A nanobody against a bacterial cupin barrel protein

The nanobody covers a surface of strands and loops on its target, a bacterial Cupin 2 conserved barrel domain protein. A loop bearing leucine and proline leads into a strand that presents lysine, histidine, isoleucine and serine, and neighbouring strands complete the site. Every structure and outcome here is computed, and none has been measured in an experiment.

Target sequence: MTDWSNKMIEETIHRRGTTVVRRPVLAPGEAMRWHRDPYHRVSVIFKGDVLAIEYRDVLPRKHISVTPRQVDWDEPSDRIHRAVNVGDGPYEEITVFFLAHPDDVPQPDAP

Starting nanobody: EVQLVESGGGLVQAGGSLRLSCAASGFTVSSVDMGWYRQAPGKQRVVVASILKTGSTFYPDSVKGRFTISRDNAKNTVYLQMNSLKPEDTAVYYCAKDTNSGFNPRFHWGQGTQVTVSS

Backbone model:
Amino acid sequence: MTDWSNKMIEETIHRRGTTVVRRPVLAPGEAMRWHRDPYHRVSVIFKGDVLAIEYRDVLPRKHISVTPRQVDWDEPSDRIHRAVNVGDGPYEEITVFFLAHPDDVPQPDAP
Amino acid sequence: EVQLVESGGGLVQAGGSLRLSCAASGFTVSSVDMGWYRQAPGKQRVVVASILKTGSTFYPDSVKGRFTISRDNAKNTVYLQMNSLKPEDTAVYYCAKDTNSGFNPRFHWGQGTQVTVSS
């Protein structure tokens, strides 16, 4: 039995060579895990309206708007962060990561 | 060049009100997500109000119902109305925009305006 109903959904839906595709889904109030993003990535938003972005360091939490069909290019960063769905409905994205090596972890944990 | 200039801070008695202004230049305030932040001595800077491109607003519980963020697009200015002020609201208040709407921050900060609430 897998008890994923109490946690955000996060799945790798494709991996080939240095390209990884992931699909995080957040219910209202859910957060992604604390992580770094050391690789370039392109995100397509499927569902959502607002996220809070939280940082482990001195940077303050911020709120960003997100809309369906929004496409974001994000640059690599060592900054530890996470997204929290502070909207009233589900948040869903699909993100393509461009790794340096096939065995790299696209979003290393940084608890 | 992006510039943000905060004004309207000062000394006020507990229970009083202040209205802060953030005059922006180099960008349009309605085209980005913006916020008011504060930093008390020895504390980290924290968000106290956000206004999104969409017009939606968000507040932490500590100020909800007392603080109101708004904008005047004709003046390219963002405001923070602060009511029922408490000594714990004493801080330097900063207006900010985020240059990058994604997860990586590119905050542009103003110089800040001091708010002091005496008991």

Residues are numbered sequentially along each chain, without an antibody numbering scheme. At the start, the binder's CDR1 and CDR2 loops meet the target strand from His63 to Ser65, its framework rests on target Pro60, and CDR3 lies across target Lys62 toward Asp74. Each round alters the best design so far, and its substitutions are carried forward only if the prediction improves.

Round 1 puts glutamine in place of Asp33 in CDR1 and histidine in place of Lys53 in CDR2. Asp33 lies against target Ile64 and hydrogen-bonds to the backbone and side chain of target Ser65, which Lys53 only grazes. Predicted binding is greatly reduced, and no reliable pose emerges. The longer glutamine may not fit aspartate's bonding geometry, though the two effects cannot be separated.

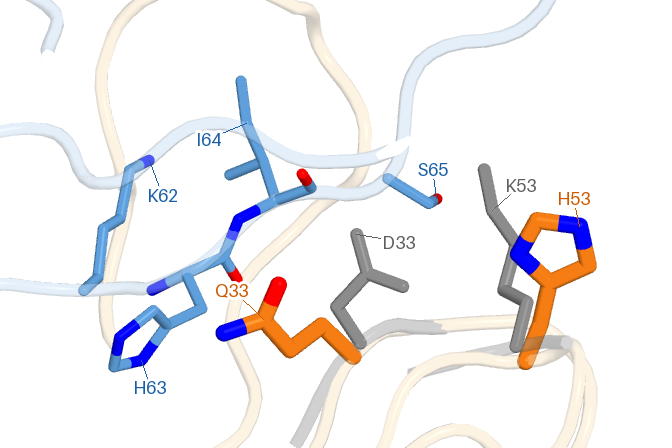
Glutamine in place of Asp33 and histidine in place of Lys53, overlaid on the earlier pose, with old side chains gray, new ones orange and target Lys62 to Ser65 blue. Dashes in these pictures mark polar contacts in a single prediction; some don't hold up in repeat predictions, and the text doesn't count them.

Round 2 tries serine in place of Asp33, the partner of target Ser65, and lysine in place of Phe103. That CDR3 residue contacts target Leu51, Ile53 and Ala83, and its backbone hydrogen-bonds to Tyr55 and Asp74. The variant is a poorer predicted binder. Ser33 only brushes target His63, while Lys103 keeps the backbone bonds but lies against Ile53 alone. Binder Asn104 adds a backbone bond to target Lys62, apparently too little compensation.

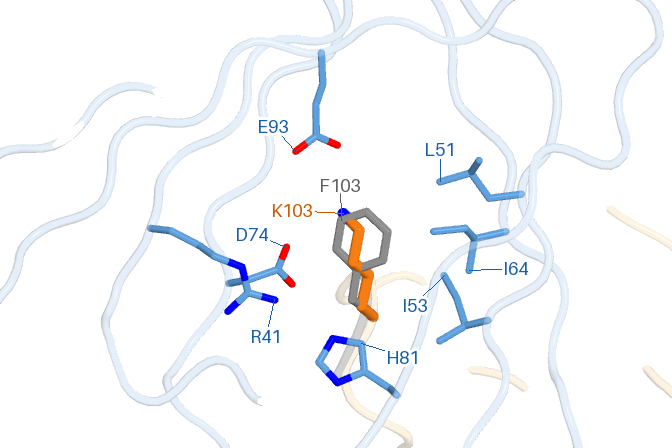
Lysine in place of Phe103, with target Leu51, Ile53 and Asp74.

Round 3 places arginine in place of both Asp33 and Phe103, the residues that meet target Ser65 and the hydrophobic patch around target Ile53. The predicted loss is large, and the binder cannot be placed with confidence. Arginine may be too long for the space Asp33 occupies, but this pair alone cannot assign the blame.

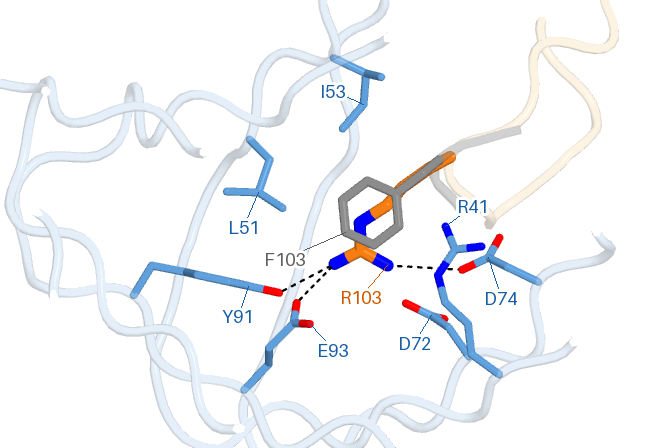
Arginine in place of Phe103, with target Ile53, Asp72, Asp74 and Glu93.

Round 4 introduces tyrosine in place of both Ser50 in CDR2 and Asn100 in CDR3. Ser50 sits against target His63 and hydrogen-bonds to it, while Asn100 skims target Lys62 and Asp74. This is a much poorer predicted binder, with no dependable pose. A large ring may not fit where the small serine meets the histidine, although Tyr100 could contribute.

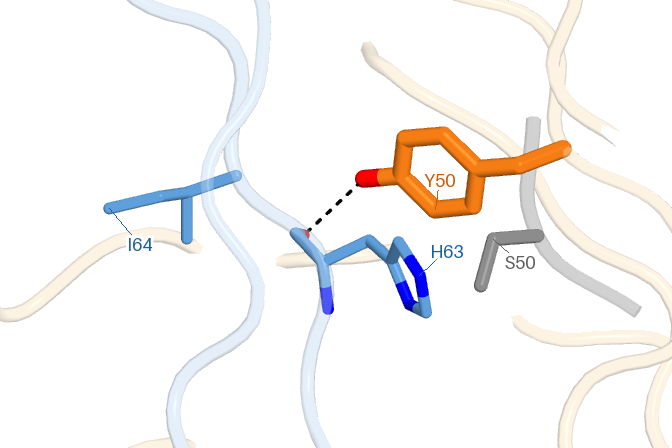
Tyrosine in place of Ser50, with target His63 and Ile64.

Round 5 combines arginine in place of Phe103 with glutamate in place of Arg106. Phe103 rests on target Leu51, Ile53 and Ala83, whereas Arg106, also in CDR3, has no lasting contact. Predicted binding is improved, and both substitutions are kept. Arg103 forms salt bridges with target Asp72 and Glu93, lies against Asp74 and hydrogen-bonds to Tyr91. Glu106 just reaches target Lys62. Binder Ser101 gains a hydrogen bond to target Asp74, and the Asn104 backbone bonds to target Tyr55 and Lys62. Arginine's broad, charged tip probably links acidic groups that lysine did not engage, though Glu106 may share the credit.

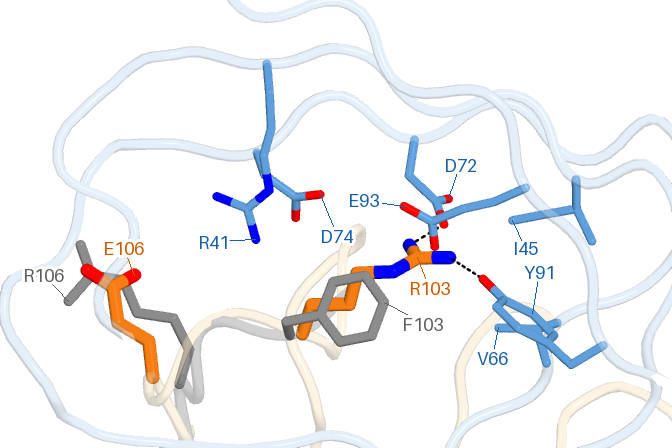
Arginine in place of Phe103 and glutamate in place of Arg106, with target Asp72, Asp74, Tyr91 and Glu93.

Round 6 puts tyrosine in place of both Asn100 and Phe107 in CDR3. Asn100 now has no persistent contact, while Phe107 nestles against target Tyr55, Leu59, Pro60 and Lys62. The result is a predicted loss. Tyr100 finds no partner, and Tyr107 hydrogen-bonds to the backbone of target Pro60 but leaves Tyr55. Accommodating the hydroxyl may cost more in packing than the bond returns.

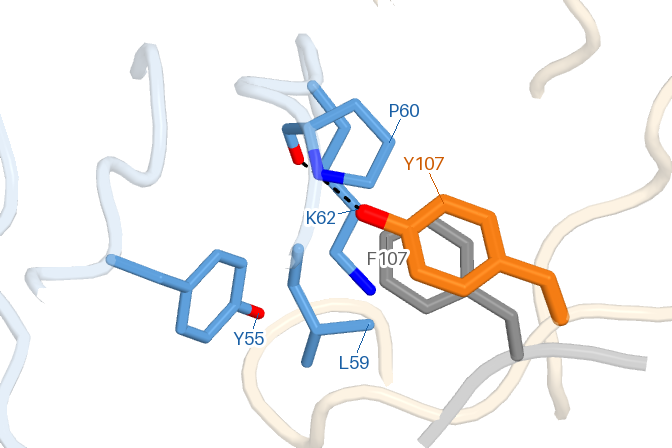
Tyrosine in place of Phe107, with target Tyr55, Leu59, Pro60 and Lys62.

Round 7 tries tyrosine in place of Phe58 in CDR2 and alanine in place of Pro105 in CDR3. Phe58 touches target Val50 and His63, and Pro105 touches target Tyr55 and Arg79. The variant is a better predicted binder and becomes the best design so far. Both positions keep their contacts, and Ala105 adds target Leu59. Removing proline's constraint may let the loop settle, but such similar contacts explain little.

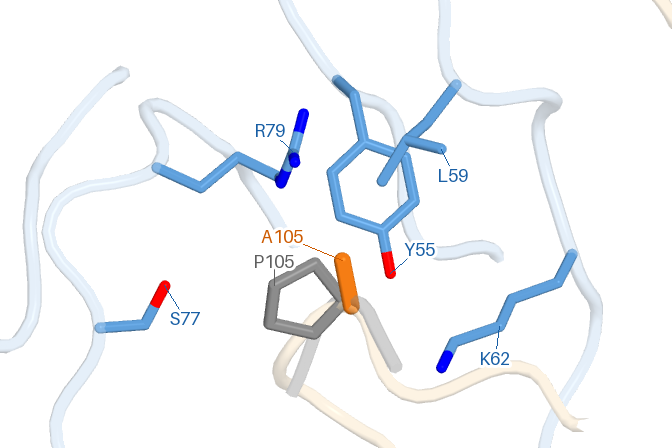
Alanine in place of Pro105, with target Tyr55, Leu59 and Arg79.

Round 8 brings leucine in place of Arg103 and arginine in place of Asn104. Arg103 now pairs with target Asp72, Asp74 and Glu93 and bonds to Tyr91, while Asn104 hydrogen-bonds to target Lys62 and the Glu75 backbone. Predicted binding is reduced. Leu103 only grazes target Tyr55 and Asp74, Arg104 holds no contact, and binder Gly102 loses its backbone bond to target Lys62. The likely cause is the loss of this polar network.

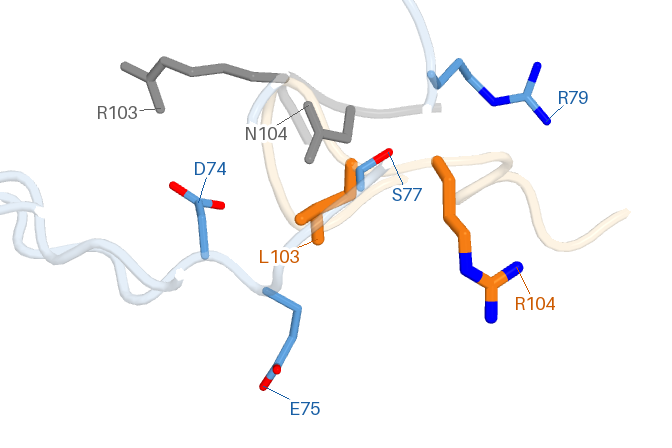
Leucine in place of Arg103 and arginine in place of Asn104, with the old binder overlaid on the new pose near target Asp74 and Glu75.

Round 9 has leucine in place of Lys53 and histidine in place of Tyr58. Here Lys53 hydrogen-bonds to target Ser65, and Tyr58 covers target Val50 and His63. A predicted loss follows. His58 keeps the same neighbours, but Leu53 scarcely reaches Ser65. Leucine's side chain cannot hydrogen-bond, which may explain the result, although histidine's polarity could also matter.

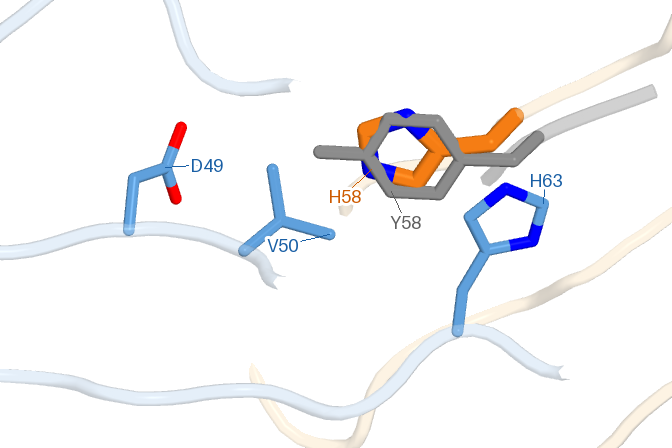
Histidine in place of Tyr58, with target Asp49, Val50 and His63.

Round 10 puts serine in place of Asn100, which has no steady partner, and glutamine in place of Asn104, which bonds to target Lys62 and Glu75. Predicted binding is sharply reduced, leaving no trustworthy pose. Since both replacements of Asn104 accompany losses, asparagine's length may suit the bond to the Glu75 backbone. Ser100 might also alter the loop's shape.

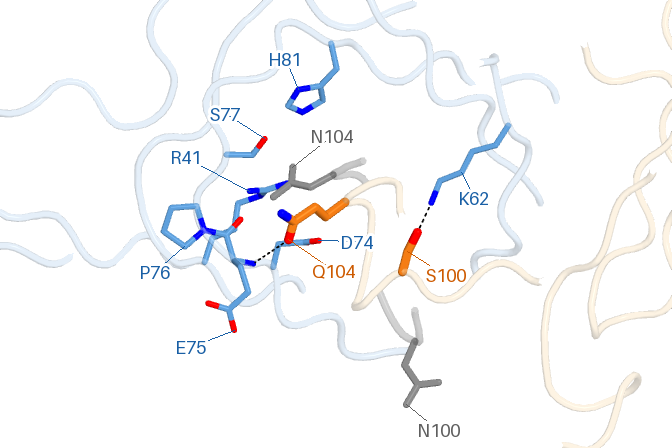
Glutamine in place of Asn104 and serine in place of Asn100, with target Lys62, Asp74 and Glu75.

Round 11 pairs valine in place of Tyr58 with leucine in place of Asp98 in CDR3. Tyr58 contacts target Val50 and His63, and Asp98 lies against target Lys62 in a salt bridge. This is a predicted gain, and both substitutions go forward. Val58 touches only His63, and Leu98 rests against Lys62. Binder Val47, Lys53 and Arg103 gain packing against target His63, Ser65 and Ile53 respectively, while binder Ser101 and Gly102 lose their hydrogen bonds. Lysine has a long hydrocarbon stem, so nonpolar contact there, with added packing elsewhere, may outweigh the lost polar bonds.

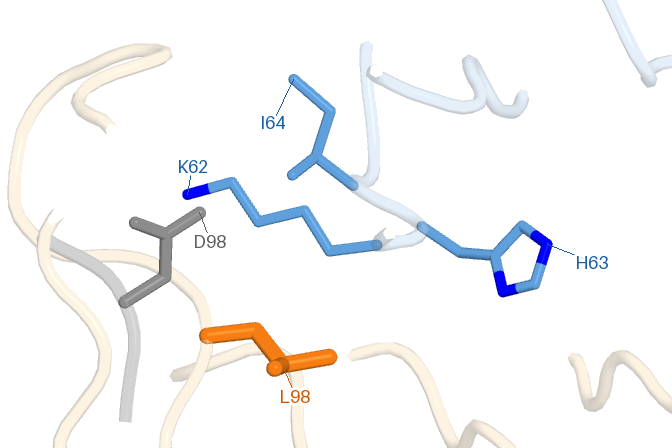
Leucine in place of Asp98, with target Lys62, His63 and Ile64.

Round 12 tries tyrosine in place of Arg103 and arginine in place of Ala105. Arg103 engages target Ile53, Asp74, Tyr91 and Glu93, while Ala105 now only brushes target Lys62. The variant is a poorer predicted binder. Neither new residue maintains a contact, and the neutral tyrosine probably cannot replace the salt bridge to Glu93.

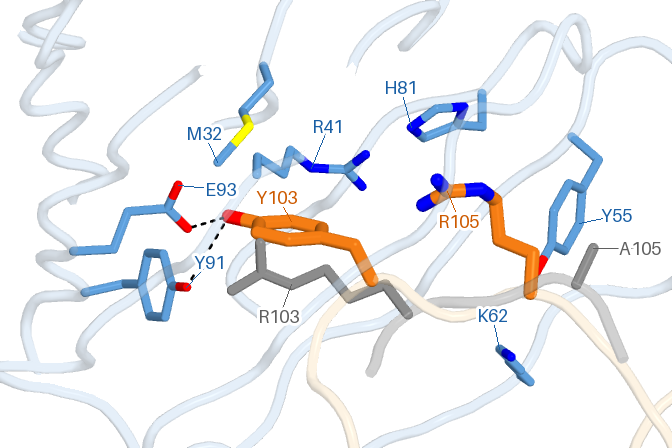
Tyrosine in place of Arg103 and arginine in place of Ala105, with target Tyr55, Lys62, Tyr91 and Glu93.

Round 13 introduces phenylalanine in place of Asp33 and tyrosine in place of Val58. Asp33 holds target Ile64 and Ser65, and Val58 touches target His63. There is a large predicted loss, and the pose is uncertain. Tyr58 was tolerated earlier, so suspicion falls on Phe33, whose bulky ring cannot supply aspartate's hydrogen bonds.

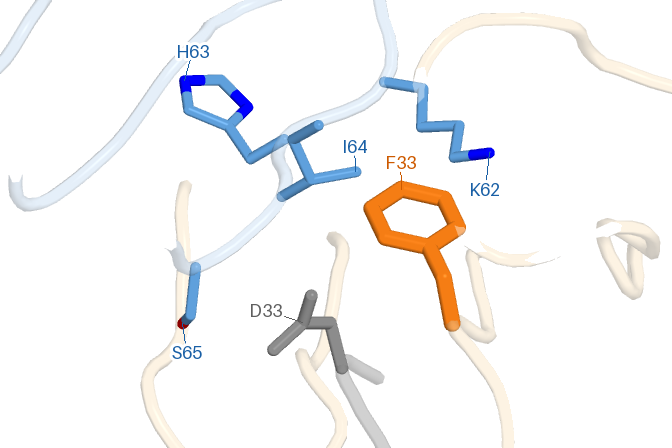
Phenylalanine in place of Asp33, with target Lys62 to Ser65.

Round 14 puts glutamine in place of Ser101 and arginine in place of Phe107. Ser101 skims target Asp72 and Trp73, while Phe107 covers target Leu59, Pro60 and Lys62. Predicted binding is reduced. Gln101 has no lasting contact, and binder Lys53 loses its packing against target Ser65. Arg107 stays on Pro60 and Lys62 and bonds to the Pro60 backbone, but leaves Leu59. As with tyrosine, a hydrogen bond here seems a poor trade for hydrophobic contact.

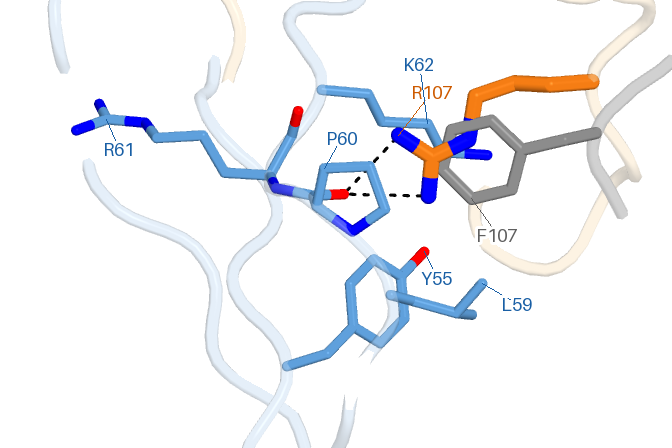
Arginine in place of Phe107, with target Leu59, Pro60 and Lys62.

Round 15 has serine in place of Leu52 and phenylalanine in place of Lys53, both in CDR2. Leu52 spans target Val50, His63, Ile64 and Ser65, and Lys53 leans on Ser65. The variant is a far poorer predicted binder, and its pose shifts. Ser52 retains only His63, while Phe53 lies along His63 to Ser65. Binder Thr99, Ser101 and Gly102 gain hydrogen bonds to target Lys62, but Asp33 loses its Ile64 contact and Ser65 bonds. Shrinking one side chain while enlarging its neighbour probably unseats the binder from the strand.

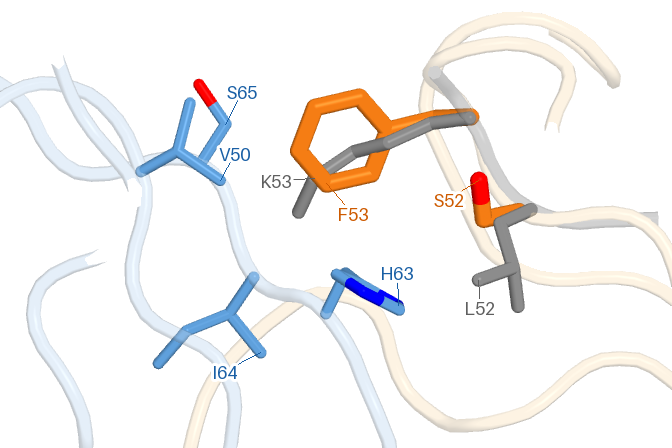
Serine in place of Leu52 and phenylalanine in place of Lys53, with the old binder overlaid on the new pose near target Val50 and His63 to Ser65.

Round 16 tries tyrosine in place of Asp33, which bonds to target Ser65, and proline in place of Ala105, which lightly touches target Lys62. Predicted binding is greatly reduced, with no reliable placement. Earlier designs had well-defined contacts with Pro105, so the ring at position 33 is the likelier cause.

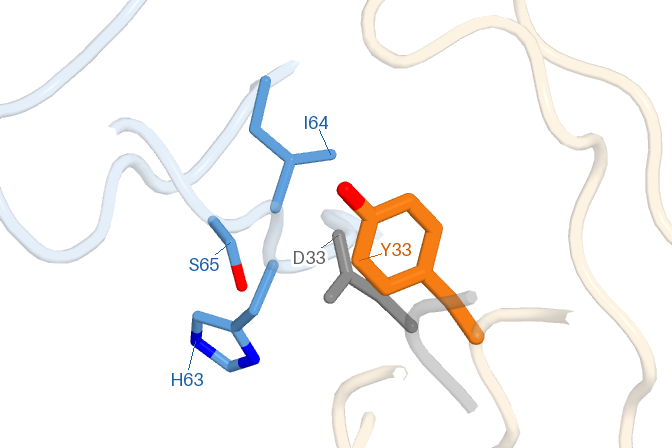
Tyrosine in place of Asp33, with target His63, Ile64 and Ser65.

Round 17 combines tyrosine in place of Asp33 with arginine in place of Ser101. The aspartate holds target Ile64 and Ser65, and the serine grazes target Asp72 and Trp73. The predicted loss is large. Tyr33 contacts target His63 and Ile64 and bonds to the Ser65 backbone, but not its side chain. Arg101 forms a salt bridge with target Asp72, and the Arg103 backbone bonds to target Tyr55. However, binder Leu52 and Lys53 lose packing against Ile64 and Ser65 respectively, suggesting that the ring crowds CDR2 away.

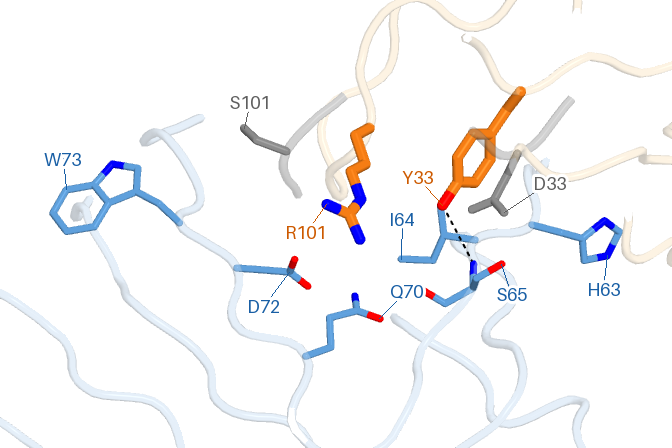
Tyrosine in place of Asp33 and arginine in place of Ser101, with target His63 to Ser65, Asp72 and Trp73.

The best design overall comes from round 11 and is a far better predicted binder than the start, with a confidently modelled interface. It carries valine in place of Phe58, leucine in place of Asp98, arginine in place of Phe103, alanine in place of Pro105 and glutamate in place of Arg106.

Final nanobody: EVQLVESGGGLVQAGGSLRLSCAASGFTVSSVDMGWYRQAPGKQRVVVASILKTGSTVYPDSVKGRFTISRDNAKNTVYLQMNSLKPEDTAVYYCAKLTNSGRNAEFHWGQGTQVTVSS

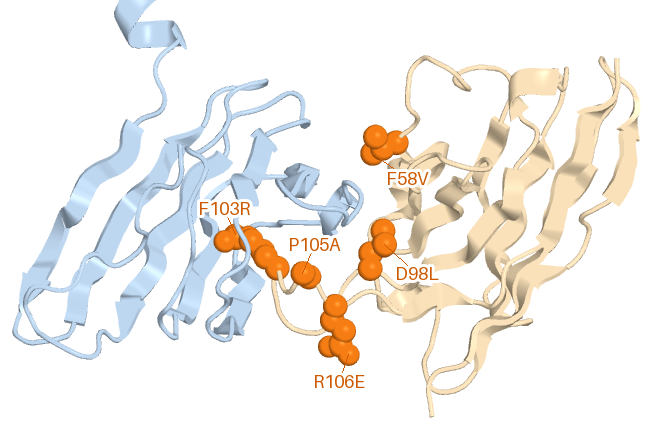
The final complex, with the target pale blue, the binder pale orange and side chains that differ from the start as orange spheres.

Because substitutions came in pairs, individual preferences are inferences. Along the target strand from His63 to Ser65, the predictions favor a binder with a short hydrogen-bond acceptor, Asp33, beside small polar Ser50 and hydrophobic Leu52, supported by Val47, Lys53 and Val58. Over target Leu59, Pro60 and Lys62, they favor hydrophobic cover from binder Leu98 and Phe107 and framework Tyr37 and Trp109. Near target Asp74, Tyr91 and Glu93, they favor arginine at binder position 103, with Asn104 retained beside it. They disfavor replacing Asp33, enlarging Ser50, shrinking Leu52, putting a neutral residue in place of Arg103, or adding polarity at Phe107, even when a new hydrogen bond appears.